Researcher: The target is vesicle-associated membrane protein 714 from rosids.

Target sequence: MAILYALVARGTVVLSEFSAVSGNTGAVARRILEKLPAEADSRLCFSQDRYIFHILRADGLAFLCMANDTFGSL

Starting nanobody, numbered sequentially: QVQLQESGGGLVEAGGSLRLSCLGSGLISSLLRMGWFRQAPGKEREFVASIFIVSGTTNYADSVKGRFTISRDNAKNTVYLQMSSLKPEDTAVYYCAGQDYNLHTVWGQGTQVTVSS

Predicted starting complex, target first:
């Protein structure tokens, strides 16, 4: 699994981020973060626009990482 | 290691219905998601539907939305594809796929679905 982008945030405020690629991955990730419900500790995994997102919420922090979605690629 | 076995394929007239099953040899609850892909003669394998095992969130190819429904039954260790309003264009070998949390994909051997006009 190759990570394209990762962030740590408190609410919608990004505390730290990493991008392995140039382009708009940070903007996509921040848009996803803004749409998530703020209230629940949770582990979320979903796909959108050929990316797969893993999000962990714990202790008032959100951890998000983003990779290419290769499900079904041979 | 999870192994997957499809069943339920066959010959059906256009407008008909079939239900495909995908039985796991290991617990499918250990997988991130499962899905169905299909390959018609002379064409590339294409995505049909998927389900994230924990959340139950589903995704569908545009060509099957409204006609096909993916579901899971963790107690039976099985994922289903309910196909209705079948068209000749749905004729293909249907493959079950499972993806683990390391994003590795395992494939079934496939089941033939043939829709006659």
């Amino acid at each position: 699994m190759a990570i394209l982008y990762a962030l740590v945030a408190r609410g919608t405020v990004v505390l730290s981020e990493f991008s392995a690629v140039s382009g708009n991955t940070g903007a996509v990730a921040r848009r996803i973060l803004e749409k998530l419900p703020a209230e629940a500790d949770s582990r979320l995994c979903f796909s959108q626009d050929r990316y797969i997102f893993h999000i962990l919420r714990a202790d008032g922090l959100a951890f998000l990482c983003m990779a290419n979605d290769t499900f079904g690629s041979l | 290691q999870v192994q997957l076995q499809e069943s339920g394929g066959g010959l059906v007239e256009a407008g008909g219905s079939l239900r495909l099953s995908c039985l796991g040899s290991g617990l499918i609850s250990s997988l991130l998601r499962m899905g169905w892909f299909r390959q018609a003669p002379g064409k590339e394998r294409e995505f049909v539907a998927s389900i994230f095992i924990v959340s139950g969130t589903t995704n569908y190819a545009d060509s099957v939305k409204g006609r096909f429904t993916i579901s899971r039954d963790n107690a039976k260790n099985t994922v289903y594809l309910q196909m209705s309003s079948l068209k000749p264009e749905d004729t293909a070998v249907y493959y079950c796929a499972g993806q683990d949390y390391n994003l590795h994909t395992v494939w079934g051997q496939g089941t033939q679905v043939t829709v006659s006009s």

Every structure and outcome here is a computed prediction, with no lab measurement behind it.

What do Gly35Thr in the binder's CDR1 and Gln99Thr in its CDR3 do together?

Modeller: The pair is computed to be unfavorable. Both mutations introduce a branched polar side chain, but neither this design nor the starting nanobody has a reliable placement on the target, so contacts cannot explain the drop. The starting nanobody remains the parent sequence.

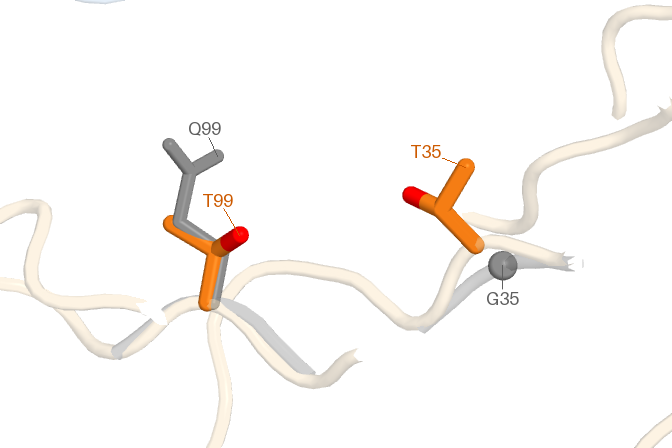
Gly35Thr and Gln99Thr, with old side chains gray and new ones orange; target residues, blue in close-ups, are too distant to appear. In every panel, a dashed line is a polar contact in that particular model; the description keeps to bonds found in a majority of the models.

Researcher: What about Arg33Trp in CDR1?

Modeller: That is computed to be unfavorable too. A flexible, positively charged side chain becomes a bulky aromatic one, with no trustworthy pose to show what either touches.

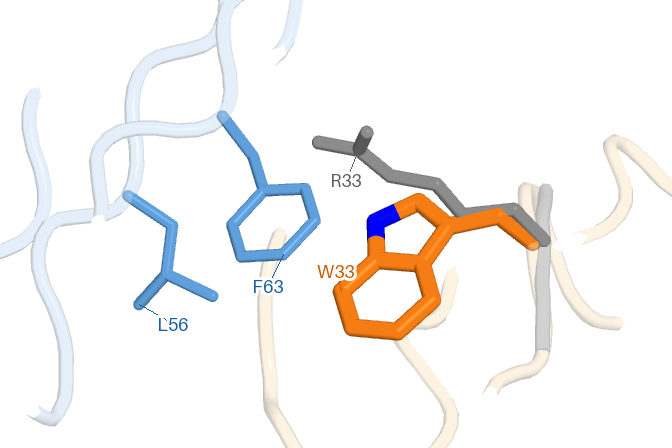
Arg33Trp with target Leu56 and Phe63.

Researcher: How do Leu103Phe and His104Asp in CDR3 fare?

Modeller: They are computed to be neutral, so neither is kept. The loop gains a phenyl ring and a negative charge, yet its position on the target stays uncertain.

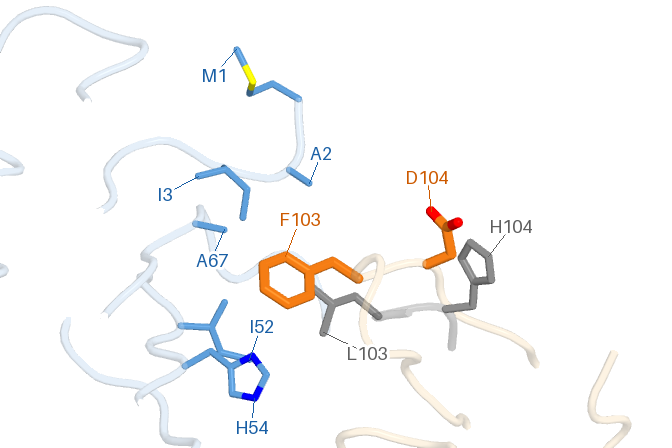
Leu103Phe and His104Asp with target Met1, Ile3, Ile52, His54 and Ala67.

Researcher: And Tyr101Thr with His104Asp, both in CDR3?

Modeller: The computed result is essentially no change. Trimming the tyrosine while adding an acid still yields no dependable pose.

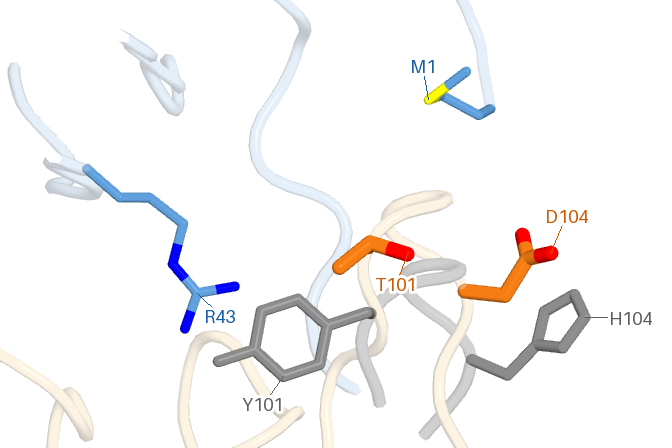
Tyr101Thr and His104Asp with target Met1 and Arg43.

Researcher: What happens with Arg33Leu and Gly35Phe in CDR1?

Modeller: This design is computed to be unfavorable. It removes a charge and adds hydrophobic bulk, but its placement is unresolved and neither mutation can be singled out.

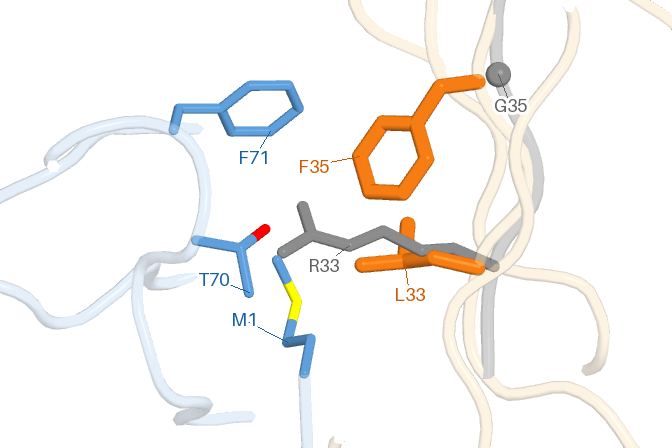
Arg33Leu and Gly35Phe with target Met1, Thr70 and Phe71.

Researcher: What does Tyr101Thr do alone?

Modeller: By itself it is computed to be neutral. The parent sequence apparently can spare this ring, though removing it does not settle the binder onto a site.

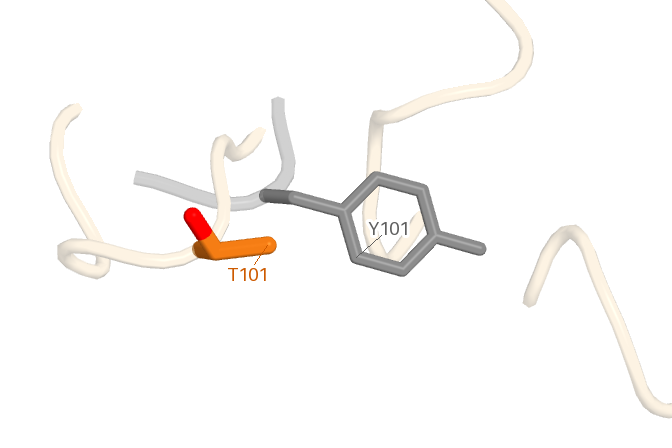
Tyr101Thr, with no target residue near enough to draw.

Researcher: How about Leu32Ile in CDR1 with Ala97Arg in CDR3?

Modeller: Together they are computed to be unfavorable. One moves a side-chain branch, while the other replaces a methyl group with a long, charged chain. No reliable contacts show which matters.

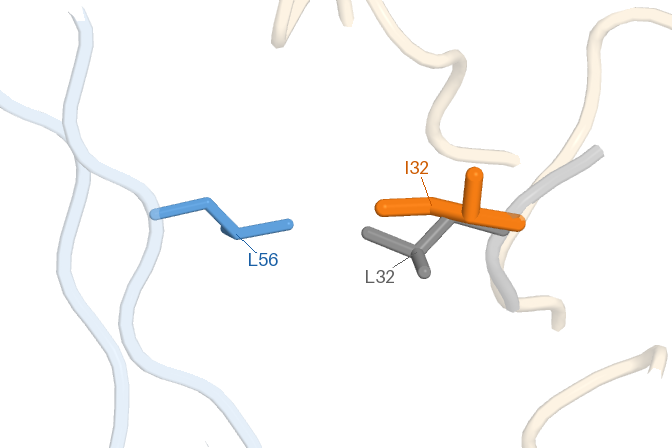
Leu32Ile with target Leu56.

Researcher: And Ala97Tyr on its own?

Modeller: It is also computed to be unfavorable. Both designs that enlarge position 97 lose ground, which may mean room is limited there, though the pose is too uncertain to confirm it.

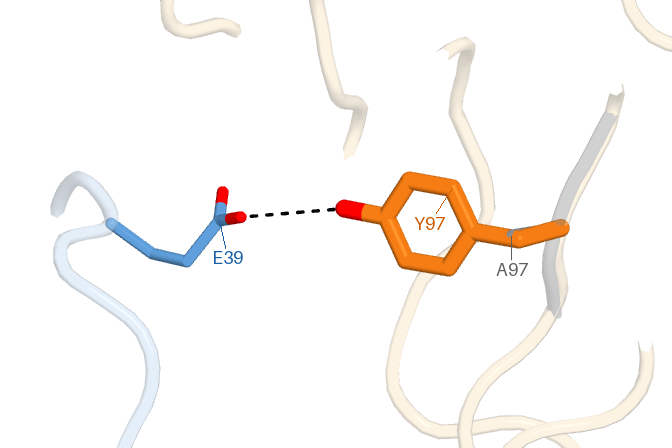
Ala97Tyr with target Glu39.

Researcher: What comes of Ser50Arg in CDR2 with Gly98Asp in CDR3?

Modeller: The computed effect is unfavorable. Two small residues become larger and charged, and without a settled pose the cause stays open.

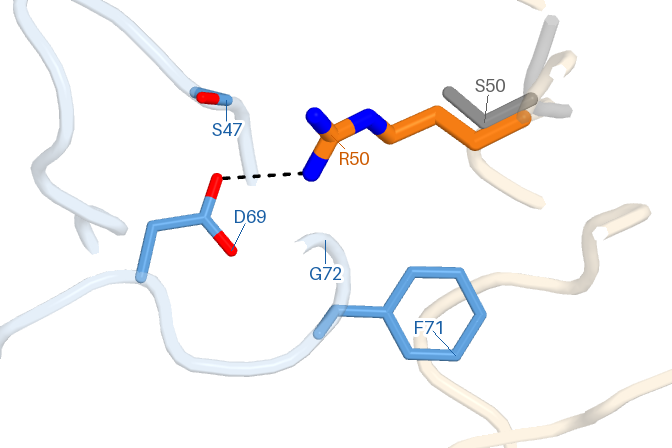
Ser50Arg with target Ser47, Asp69, Phe71 and Gly72.

Researcher: How about Met34Leu in CDR1?

Modeller: The prediction is about level with the parent sequence. One hydrophobic side chain replaces another of similar size, and the placement remains doubtful.

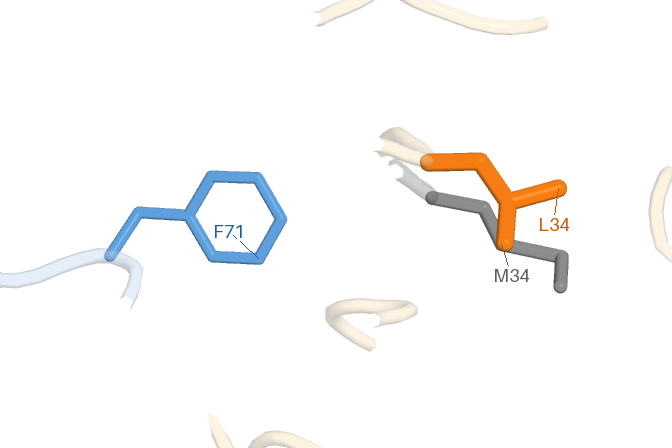
Met34Leu with target Phe71.

Researcher: What do Arg33Tyr and Leu103Tyr do?

Modeller: These tyrosines in CDR1 and CDR3 are computed to be unfavorable, again without dependable contacts. Each design that replaces binder Arg33 falls behind, suggesting the arginine is useful, although only Arg33Trp tests that position alone.

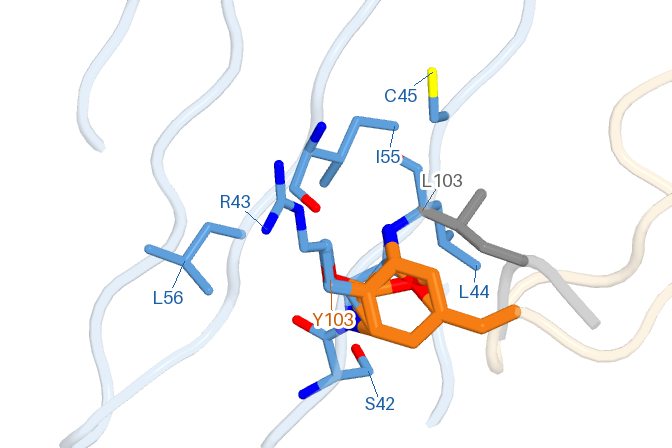
Leu103Tyr with target Arg43, Leu44, Cys45, Ile55 and Leu56.

Researcher: And Gly35Met by itself?

Modeller: Methionine there is computed to be unfavorable. No contact accounts for it, but alongside the threonine and phenylalanine designs it suggests that this CDR1 position has little room for a side chain.

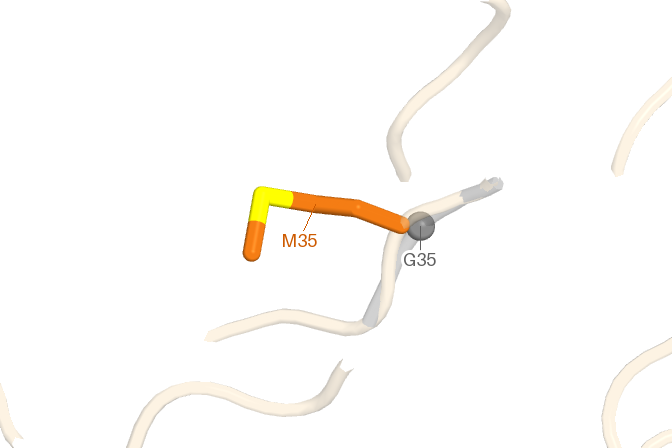
Gly35Met, with no target residue close enough to show.

Researcher: How do Asn59Gly in CDR2 and Gly98Val in CDR3 fare?

Modeller: They are computed to be neutral. One loop gains a flexible glycine and the other loses one, with the site still undefined. The parent sequence is still the starting nanobody.

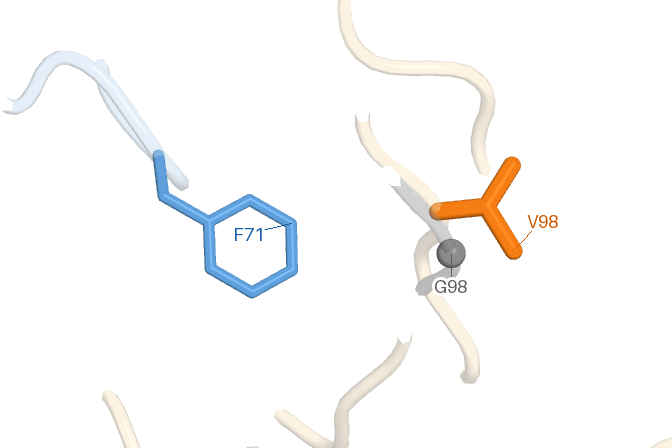
Gly98Val with target Phe71.

Researcher: What about Tyr101Thr with Leu103Phe?

Modeller: This pair is computed to be strongly favorable, and the design becomes the parent sequence. Where there was no reliable pose, CDR3 now sits against the target's strands. Binder Thr101 rests on target His54, and binder Phe103 contacts target Ile3, Ile52, His54, Cys65 and Ala67, a largely nonpolar patch suited to a phenyl ring.

Tyr101Thr is neutral alone, as is Leu103Phe alongside His104Asp, so the two may cooperate, perhaps because the smaller threonine lets the ring seat itself. Leu103Phe is not tested alone, so that remains an inference.

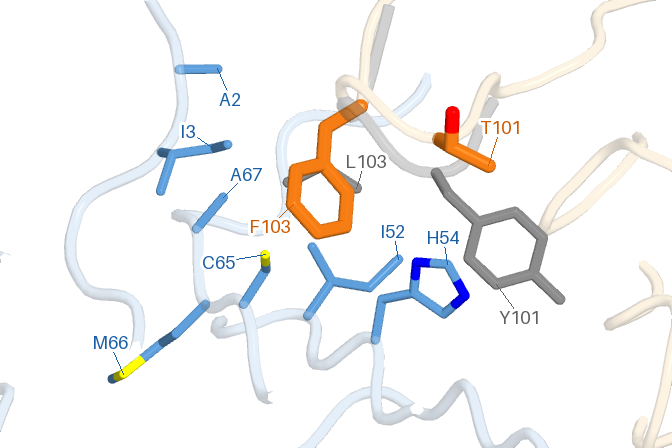
Leu103Phe and Tyr101Thr with target Ile3, Ile52, His54, Cys65 and Ala67.

Researcher: What happens with Leu31Asp and Gly35Tyr in CDR1?

Modeller: They are computed to be strongly unfavorable and are not kept. In the parent sequence, binder Leu31 makes a backbone hydrogen bond with target Arg43, and binder Gly35 just grazes target Phe71. With the mutations, the pose becomes unreliable. An aspartate might seem a good partner for that arginine, but a backbone bond does not show that the side chains can pair. Tyrosine may also crowd position 35, consistent with the other replacements there. Either mutation could be responsible.

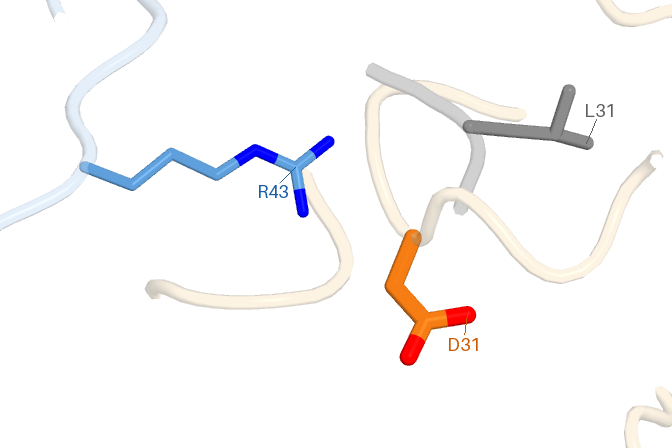
Leu31Asp with target Arg43.

Researcher: And Val54Tyr in CDR2 with His104Asp in CDR3?

Modeller: The combination is computed to be favorable, and both join the parent sequence. Binder Val54 lies against target Arg43 only. Tyrosine keeps that contact, adds a hydrogen bond to it, and reaches target Leu44 and Cys45. Binder His104 has no consistent partner, and Asp104 only brushes target Met1.

Elsewhere, binder Thr105 and Trp107 gain contacts with target Gly72 and Leu74 respectively, while binder Ser29 loses a backbone hydrogen bond with target Arg43. The tyrosine's longer reach along the strand is a plausible contribution, but the two mutations are not separated here.

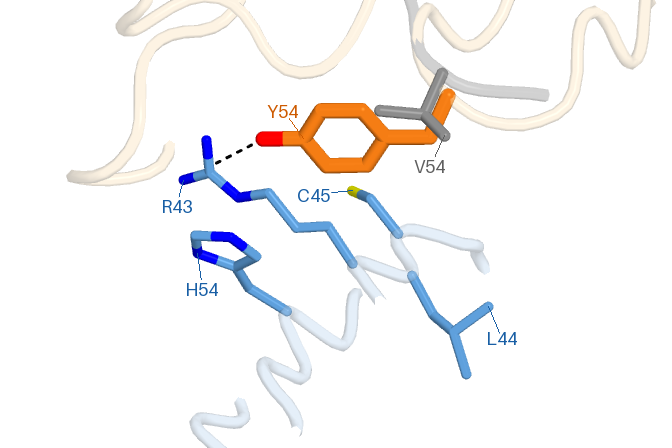
Val54Tyr with target Arg43, Leu44, Cys45 and His54.

Researcher: What does Thr105Ile in CDR3 do?

Modeller: It is computed to be favorable by a large margin and is carried forward. Threonine touches target Phe71 and Gly72 and hydrogen bonds to the Gly72 backbone. Isoleucine gives up that bond and lies against target Phe71 and Leu74, so hydrophobic packing appears to be worth more at this loop.

Nearby contacts shift too. In the binder's framework, Phe37 trades target Gly72 for Leu74, Arg45 gains a hydrogen bond to the Leu74 backbone, and Phe47 meets target Phe71. Binder Ala97 loses contact with target Phe71, as does binder Trp107 with target Gly72.

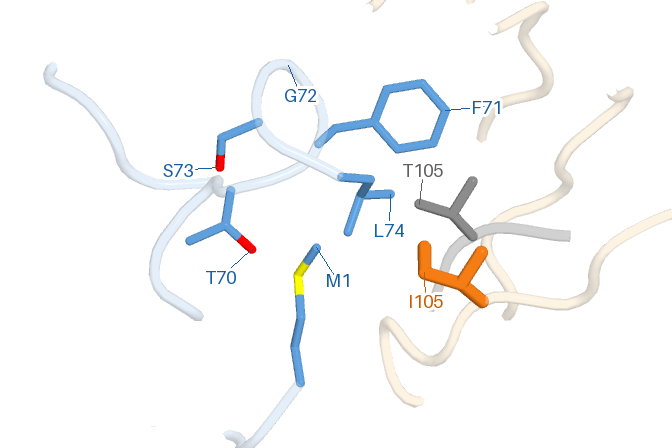
Thr105Ile with target Met1, Phe71, Gly72 and Leu74.

Researcher: How do Leu32Asp in CDR1 and Gln99Val in CDR3 fare?

Modeller: The computed effect is strongly unfavorable, so the parent sequence stays. Binder Leu32 rests on target Cys45 and His54, and binder Gln99 on target Phe71, whereas the mutated design has no dependable placement. Burying a charge in place of leucine may be costly, and valine may be too short to reach Phe71, but their shares are unknown.

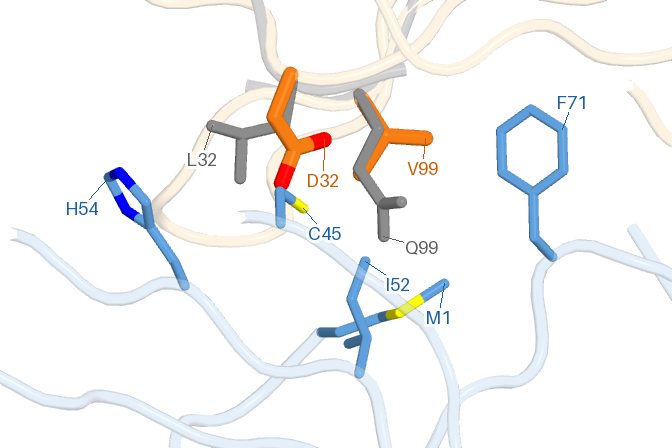
Leu32Asp and Gln99Val with target Met1, Cys45, Ile52, His54 and Phe71.

Researcher: Which design is best overall?

Modeller: The one carrying Val54Tyr, Tyr101Thr, Leu103Phe, His104Asp and Thr105Ile. It is computed to be far more favorable than the starting nanobody, with a confidently predicted interface.

Final sequence: QVQLQESGGGLVEAGGSLRLSCLGSGLISSLLRMGWFRQAPGKEREFVASIFIYSGTTNYADSVKGRFTISRDNAKNTVYLQMSSLKPEDTAVYYCAGQDTNFDIVWGQGTQVTVSS

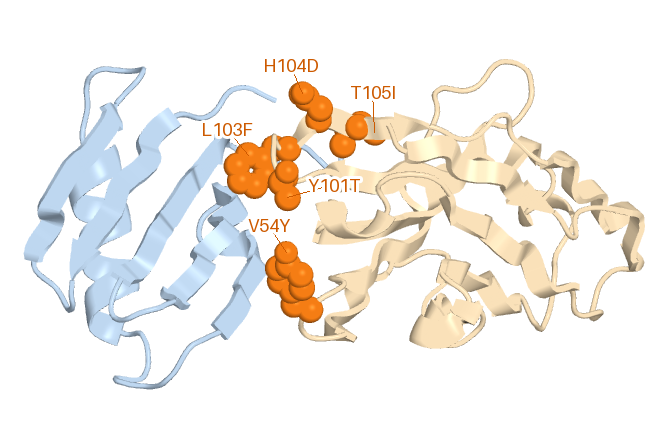
The final complex, with the target pale blue, the binder pale orange and the side chains that differ from the start as orange spheres.

Researcher: What does this target want from a binder?

Modeller: The predictions favor covering two largely nonpolar areas. On the target's strands, they favor phenylalanine at binder position 103, against the patch around Ile3, Ile52 and Ala67, together with a small threonine at 101. Binder Leu32 and Phe52 add hydrophobic contact around target Cys45. Binder Tyr54 spans target Arg43 to Cys45, and in the final model it hydrogen bonds to target His54.

At the target loop bearing Phe71 and Leu74, they favor hydrophobic isoleucine over threonine at binder position 105, supported by Ser50, Gln99 and the framework aromatics Phe37, Phe47 and Trp107. Polar links complete the modelled interface: binder Arg33 forms a salt bridge with target Asp69, and binder Arg45 and Asp104 hydrogen bond to the backbones of target Leu74 and Met1 respectively.

The predictions argue against replacing binder Arg33 or enlarging Gly35 or Ala97, though most of that evidence comes from designs with uncertain poses. They also disfavor designs with aspartate at 31, 32 or 98, arginine at 50, or a short branched residue at 99, each seen only alongside another mutation.